# Nanobody mutations against an ANTAR domain-containing protein

The target was an ANTAR domain-containing protein from Actinomycetota, possibly a single domain of it: MTINPQHDVRPCRSDGPPVDVTTWRRCRLLEAGFATGLAARLAADHRVDIHALLQLVDRGCPPALAARILAPAGSAS

The starting nanobody, numbered sequentially rather than by an antibody scheme: EVQLLESGGGEVQPGGSLRLSCAASGFTISTYYTSWYRQAPGKQREWVSTILTDGDPEYAESVKGRFTISRDNAKNTLYLQMSSLRAEDTAVYYCAKLEIGYYSSGTISLTFYWGQGTLVTVKP

Predicted starting complex, target first:
Amino acid sequence: MTINPQHDVRPCRSDGPPVDVTTWRRCRLLEAGFATGLAARLAADHRVDIHALLQLVDRGCPPALAARILAPAGSAS
Amino acid sequence: EVQLLESGGGEVQPGGSLRLSCAASGFTISTYYTSWYRQAPGKQREWVSTILTDGDPEYAESVKGRFTISRDNAKNTLYLQMSSLRAEDTAVYYCAKLEIGYYSSGTISLTFYWGQGTLVTVKP
């Protein structure tokens, strides 16, 4: 049973143009260490600036905390 | 002008305790995310703890249960109470303020402000 229809299970592409923006966003977050469910929710939410999330994580902020700081409350959990 | 000044570092035996302080000026400490980071010789700077604006603390797994972050809003000061110190806690500890800029385009800008650091040495 699919719990979250926004989860995209398509493989992350290694090169070439992205298939769609949401998949590209999810893959960047997965590469940075975001958990699968969190990455999918953040990537699907157009209000989320994933570049800001990635900047925080690059500075050593854990992905879950970065989401708490930058994402709308519904998307951070 | 934003300034952060750490103090309280020193040498300590394993199992000992220290309290680090970070005196903030140029901003109100309770209205921003403020954090402790540390950097051991030859290693990348790593996150230790953050206190959120509502006062909720978060900790790195390696320090959970041993370190306590807190702040004193009247003194505009961030603290890190360290206990049960181990050799691997030896590092320069930095206080950090995160400033977040929100643009009408939906773009977010991030600026970190750092103190100069205070050295903690846990003798073997």

All complexes were computed models, and all binding outcomes were predicted from them, not measured.

1. The first mutant made the binder mutations Tyr33Arg/Glu58Leu/Ile100Trp/Gly106Ala. Tyr33 in CDR1 had rested on target Ile69, while Glu58 in CDR2 lay against target Leu65 and formed a salt bridge with target Arg68. In CDR3, Ile100 had contacted target Leu70 and Gly106 had grazed target Asp49. The predicted effect was strongly negative, and the starting design remained the running best. The mutant could not be placed reliably on the target. A charge beside Ile69 or a bulky ring beside Leu70 may have disturbed these hydrophobic contacts, but neither was tested alone.

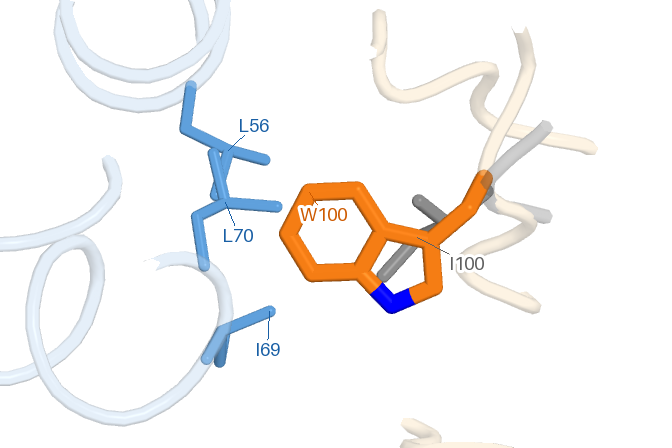
Binder Ile100Trp overlaid on the earlier design's pose near target Leu56, Ile69 and Leu70, with the old side chain gray, the new one orange and target residues blue. Dashes in these pictures mark polar contacts in a single prediction; the discussion ignores those that don't recur across predictions.

2. Tyr33Leu/Ile100Arg/Thr107Asp/Phe112Asp again replaced the binder's partners for target Ile69 and Leu70. In CDR3, Thr107 had brushed target Asp49, and Phe112 had covered target Leu56 and Arg59. The modelled interaction got much weaker, and the mutations were dropped. No dependable complex emerged. Plausibly, charges at 100 and 112 suited the target's leucines poorly, and Asp107 may have been repelled by target Asp49.

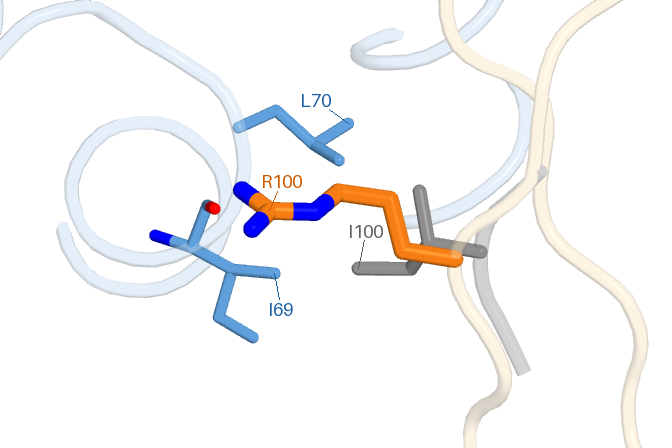
Binder Ile100Arg overlaid on the earlier design's pose, beside target Ile69 and Leu70.

3. Tyr33Ile/Gly106His/Thr111Ile/Phe112Trp changed Tyr33 on target Ile69, Gly106 near target Asp49, and Phe112 on target Leu56 and Arg59. Thr111 in CDR3 had no lasting contact. This mutant was predicted to be advantageous and became the running best. Ile33 and Trp112 kept their predecessors' partners, His106 skimmed target His46 and Asp49, and Ile111 found no steady partner. Binder Leu98 eased away from target Ile69. The larger Trp112 ring may have covered the target helix more fully, although no single mutation could be credited.

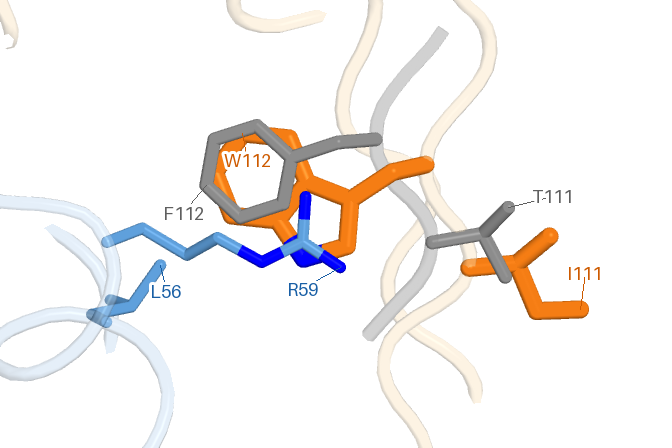
Binder Phe112Trp/Thr111Ile, with target Leu56 and Arg59.

4. Ser109Leu altered a CDR3 residue that had no consistent contact with the target. The mutation was predicted to be tolerated, with no clear gain, and was not kept. Leu109 did not engage the target either, so its extra hydrophobic surface probably had nothing to cover.

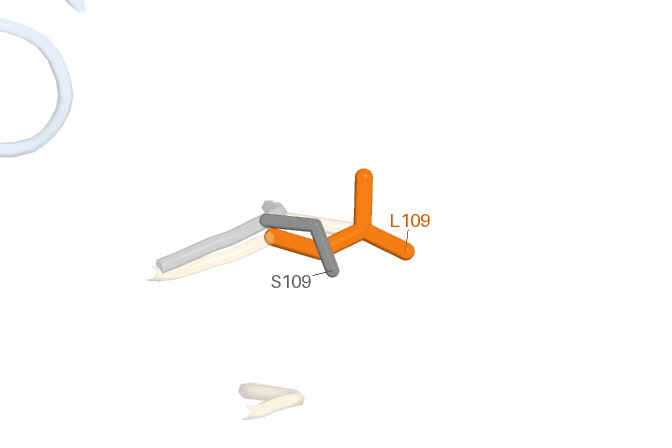
Binder Ser109Leu, with no target residue close enough to be drawn.

5. Ile33Pro/Leu98Gly/Ile108Arg/Leu110Val replaced Ile33, which sat on target Ile69, and three CDR3 residues. Leu98 had lightly touched target Leu56 and Ile69. Ile108 had made a backbone hydrogen bond to target Asp49 and nestled against Asp49, Ala52 and Leu70, while Leu110 lay on target Ala52, Gln55 and Leu56. The set was expected to hurt badly and was discarded. Its binding position was too uncertain to give contacts. Shrinking or charging several aliphatic side chains probably removed much of the hydrophobic fit, and proline may have distorted CDR1.

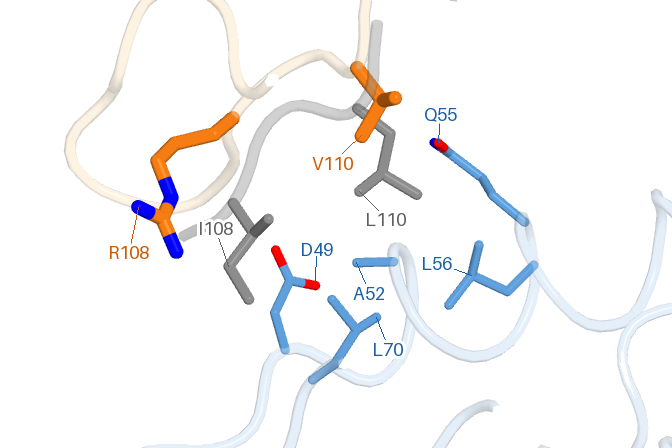
Binder Ile108Arg/Leu110Val overlaid on the earlier design's pose, with target Asp49, Ala52, Gln55, Leu56 and Leu70.

6. Ile33Thr/Ser105Ile/Ile108Thr/Leu110Pro changed Ile33 on target Ile69, along with Ile108 and Leu110, which shared target Ala52. Ser105 in CDR3 had no regular partner. The predicted effect was sharply negative, leaving the running best unchanged. The model gave no trustworthy arrangement of the two chains. Threonine offers less nonpolar surface than isoleucine, and Pro110 may have bent the stretch of backbone that bonded to target Asp49.

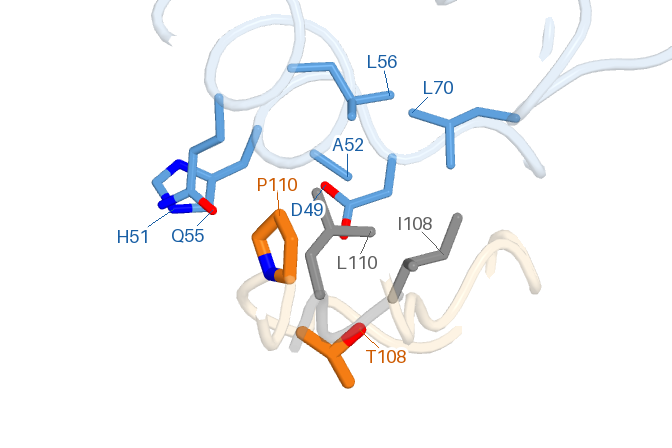
Binder Leu110Pro/Ile108Thr, with target Asp49, His51, Ala52, Gln55, Leu56 and Leu70.

7. Ile108Leu swapped in an isomer at the CDR3 position that contacted target Asp49, Ala52 and Leu70. The modelled interaction stayed about the same, and Ile108 was retained. Leu108 reached the same residues and preserved the backbone hydrogen bond to Asp49, suggesting that the exact branching of this side chain mattered little.

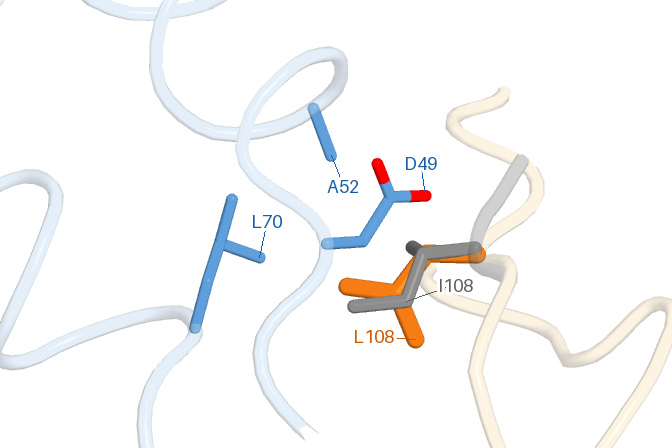
Binder Ile108Leu, with target Asp49, Ala52 and Leu70.

8. Ile33Met/Ser105Glu/His106Tyr/Trp112Leu replaced Ile33 on target Ile69 and Trp112 on target Leu56 and Arg59. His106 had only skirted target His46 and Asp49, and Ser105 had no stable contact. This mutant was predicted to be very damaging and was set aside. It could not be positioned with any certainty. Loss of the broad ring at 112 was one possible cause, inseparable from the other mutations.

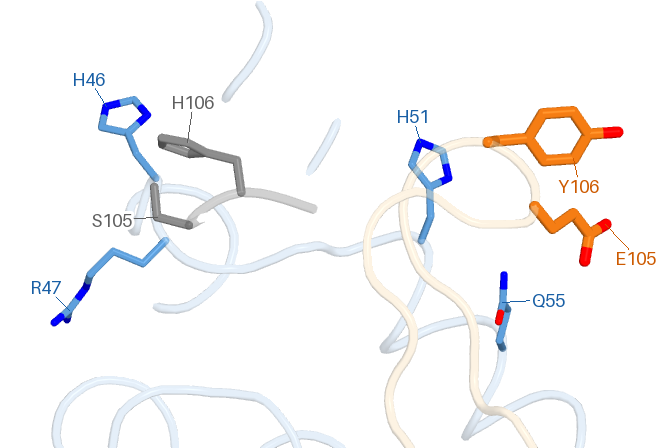
Binder His106Tyr/Ser105Glu overlaid on the earlier design's pose, with target His46, Arg47, His51 and Gln55.

9. Thr50Gln/Glu58Ile/Ile100Leu/His106Ala changed two CDR2 residues that lay on target Leu65, one of which, Glu58, also paired with target Arg68. Ile100 had met target Leu70, and His106 had been on the fringe of target His46 and Asp49. The modelled interaction became far weaker, so the running best stood. New contacts could not be assigned reliably. Isoleucine cannot form the salt bridge, and the longer, polar Gln50 may have crowded Leu65.

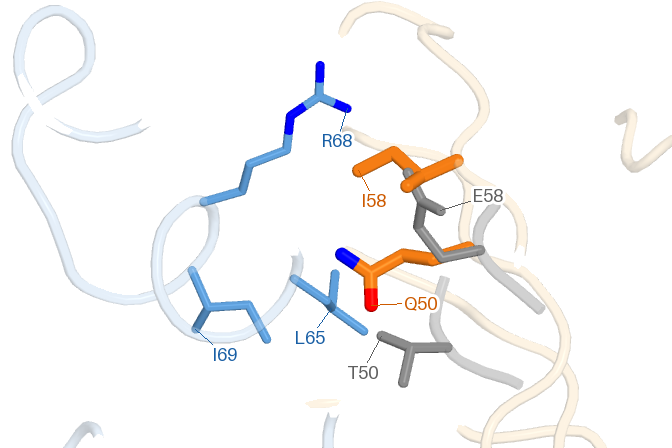
Binder Glu58Ile/Thr50Gln, with target Leu65, Arg68 and Ile69.

10. Leu110Trp enlarged the CDR3 side chain seated among target Ala52, Gln55 and Leu56. This single mutation was expected to hurt severely and was rejected. The mutant found no well-defined position on the target. The space on this helix face probably accommodated leucine but was too tight for a rigid indole.

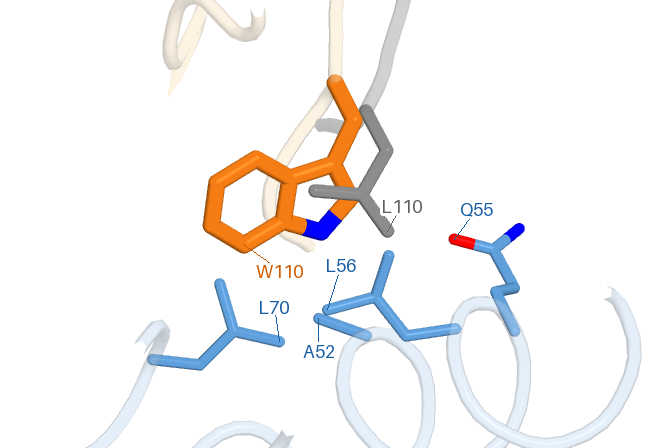
Binder Leu110Trp, with target Ala52, Gln55, Leu56 and Leu70.

11. Glu58Trp replaced the CDR2 glutamate that touched target Leu65 and formed a salt bridge with target Arg68. The modelled interaction got much stronger, and this mutant became the running best. Trp58 spread across target Ala64, Leu65 and Arg68. Nearby, binder Leu52 gained contacts with target Arg68 and Ile69, and binder Asp54 formed a salt bridge with Arg68. The indole likely buried more of the helix, while other acidic CDR2 residues satisfied the arginine's charge.

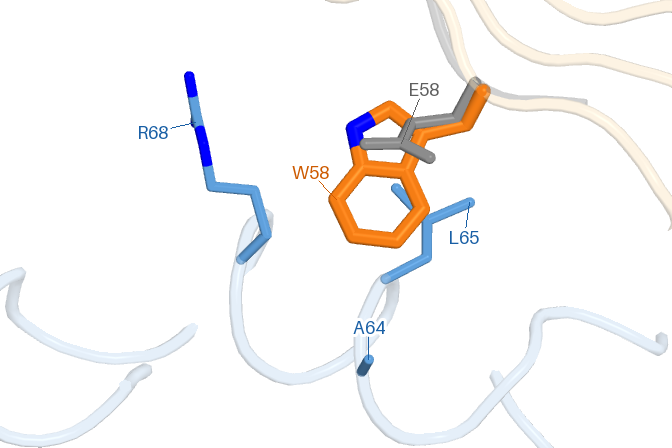
Binder Glu58Trp, with target Ala64, Leu65 and Arg68.

12. Leu52Gln put an amide in place of the CDR2 leucine that leaned on target Arg68 and Ile69. The predicted effect was large and negative, and Leu52 stayed. Gln52 contacted target Leu65 instead of those two residues. A polar side chain was presumably a poor match for Ile69 and the aliphatic stem of Arg68.

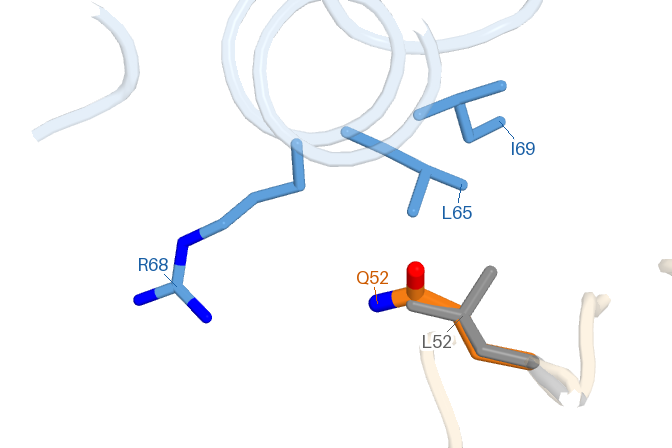
Binder Leu52Gln, with target Leu65, Arg68 and Ile69.

13. Trp58Tyr exchanged the ring that spanned target Ala64, Leu65 and Arg68 for another aromatic. It was predicted to be damaging and was not carried forward. Tyr58 kept only the Leu65 contact, which suggested that a single ring could not cover as much of the helix as the indole.

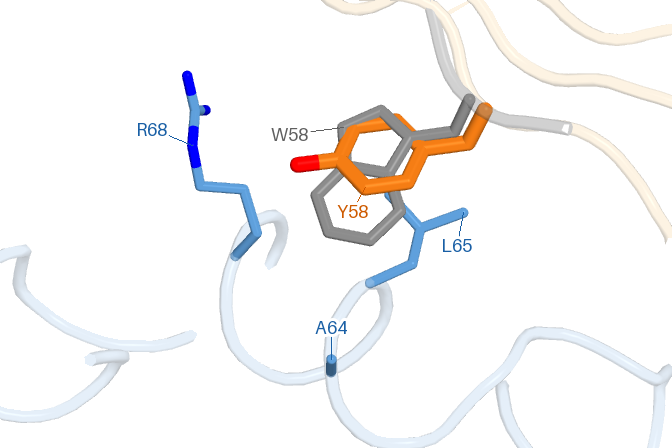
Binder Trp58Tyr, with target Ala64, Leu65 and Arg68.

14. Ser109Leu was tried again, now alongside Trp58, with Ser109 still lacking a steady target partner. The predicted effect was neutral, and serine was kept. Leu109 again made no lasting contact, consistent with a side chain outside the interface.

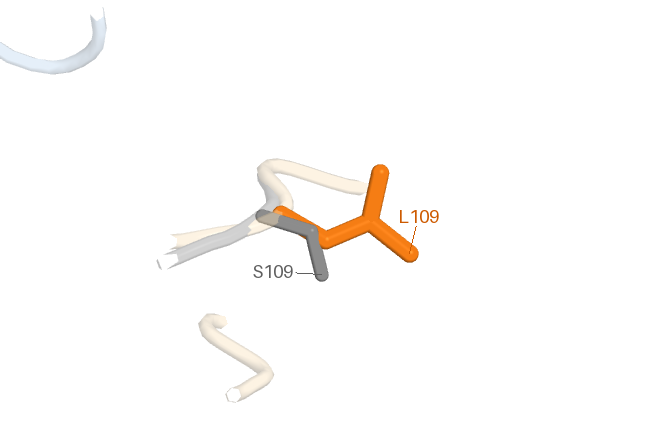
Binder Ser109Leu, with no target residue near enough to show.

15. Trp58Leu/His106Gly/Thr107Gly/Leu110Phe replaced Trp58 on target Ala64, Leu65 and Arg68, and Leu110 on target Ala52, Gln55 and Leu56. His106 had grazed target His46, Arg47 and Asp49, and Thr107 only Asp49. The modelled interaction weakened greatly, and the mutant was dropped. Leu58 lost Ala64, Phe110 traded Ala52 for target Leu70, and neither glycine held a contact. Binder Trp47, Leu52 and Asp54 also lost their links to target Gly60, Ile69 and Arg68, respectively. Less bulk at 58, more at 110 and a more flexible CDR3 may together have shifted the binder.

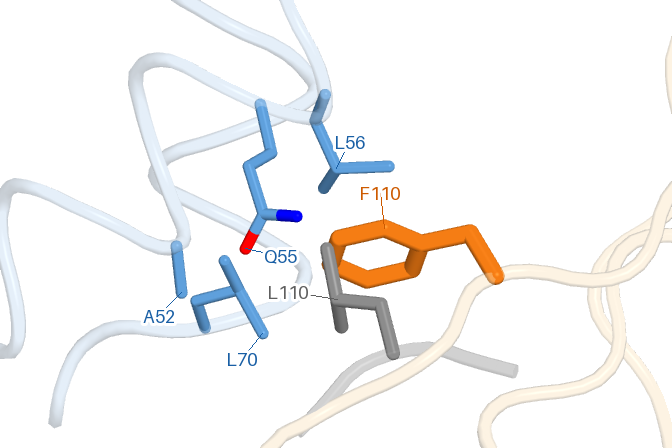
Binder Leu110Phe, with target Ala52, Gln55, Leu56 and Leu70.

16. Trp58Phe/Leu98Ile/Ser105Tyr/Thr107Tyr changed the same tryptophan and three residues with faint contacts: Leu98 with target Leu56 and Ile69, Ser105 with target Arg47, and Thr107 with target Asp49. The combination was expected to hurt considerably and was not adopted. Phe58 reached only target Leu65. Ile98 brushed Leu56, Tyr107 brushed Asp49, and Tyr105 had no steady partner. As with tyrosine at 58, reduced helix coverage probably contributed, though the contacts did not clearly explain the larger decline.

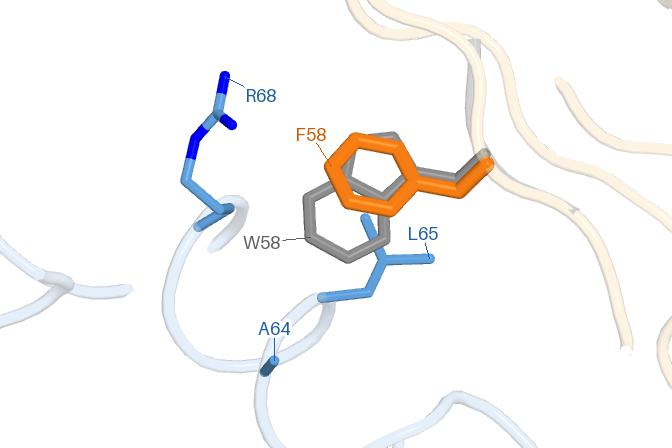
Binder Trp58Phe, with target Ala64, Leu65 and Arg68.

17. Tyr102Arg introduced a charge at a CDR3 position with no persistent target contact. The modelled interaction was essentially unchanged, and Tyr102 remained. Arg102 just reached target Leu70, probably too lightly to matter.

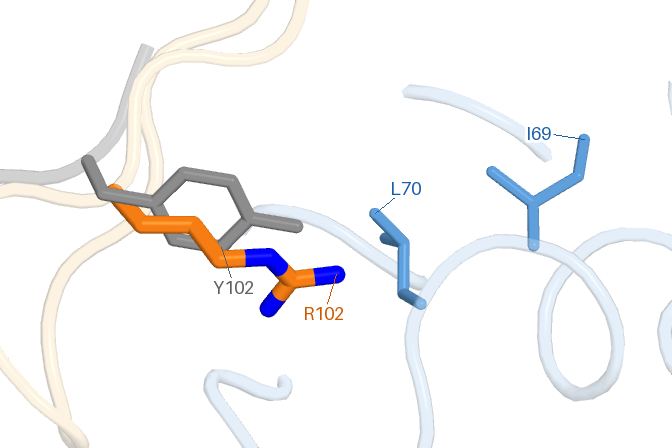
Binder Tyr102Arg, with target Ile69 and Leu70.

The best design overall was mutant 11, carrying Tyr33Ile/Glu58Trp/Gly106His/Thr111Ile/Phe112Trp: EVQLLESGGGEVQPGGSLRLSCAASGFTISTYITSWYRQAPGKQREWVSTILTDGDPWYAESVKGRFTISRDNAKNTLYLQMSSLRAEDTAVYYCAKLEIGYYSSHTISLIWYWGQGTLVTVKP

Its modelled interaction was much stronger than that of the starting design, and its interface was predicted with moderate confidence.

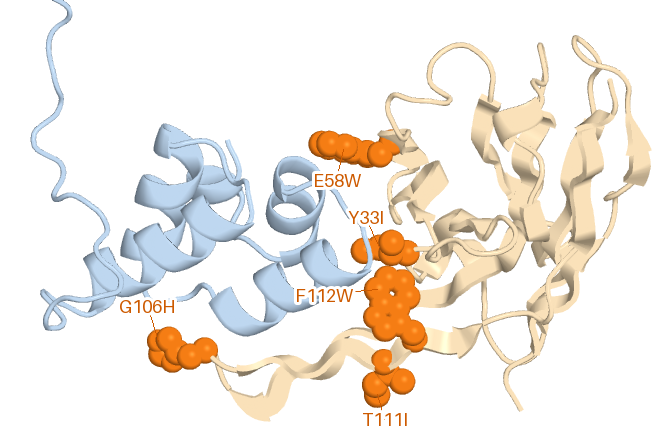
The whole final complex, with the target pale blue, the binder pale orange and side chains that differ from the start as orange spheres.

The predictions favored a largely hydrophobic binder surface over the target's helices. The clearest gain came from tryptophan at binder position 58, spanning target Ala64, Leu65 and Arg68, where tyrosine fell short. Beside it, nonpolar Leu52 was preferred to glutamine, and binder Asp54 and Asp56 supplied salt bridges to Arg68. In CDR3, position 108 accepted isoleucine or leucine, with its backbone bonded to target Asp49, while position 110 favored leucine against target Ala52, Gln55 and Leu56.

The favored design also placed Ile33 on target Ile69, Ile100 on target Leu70, and an aromatic ring at 112 on target Leu56 and Arg59, although these positions were only mutated in combinations. Binder Thr50 and the untested framework residues Tyr37 and Trp47 completed the interface. The predictions showed little to gain from the mutations at 102 and 109. They argued against large rings at 110, smaller side chains at 58, a polar residue at 52 and, less certainly, charges or prolines at the hydrophobic contacts of CDR1 and CDR3.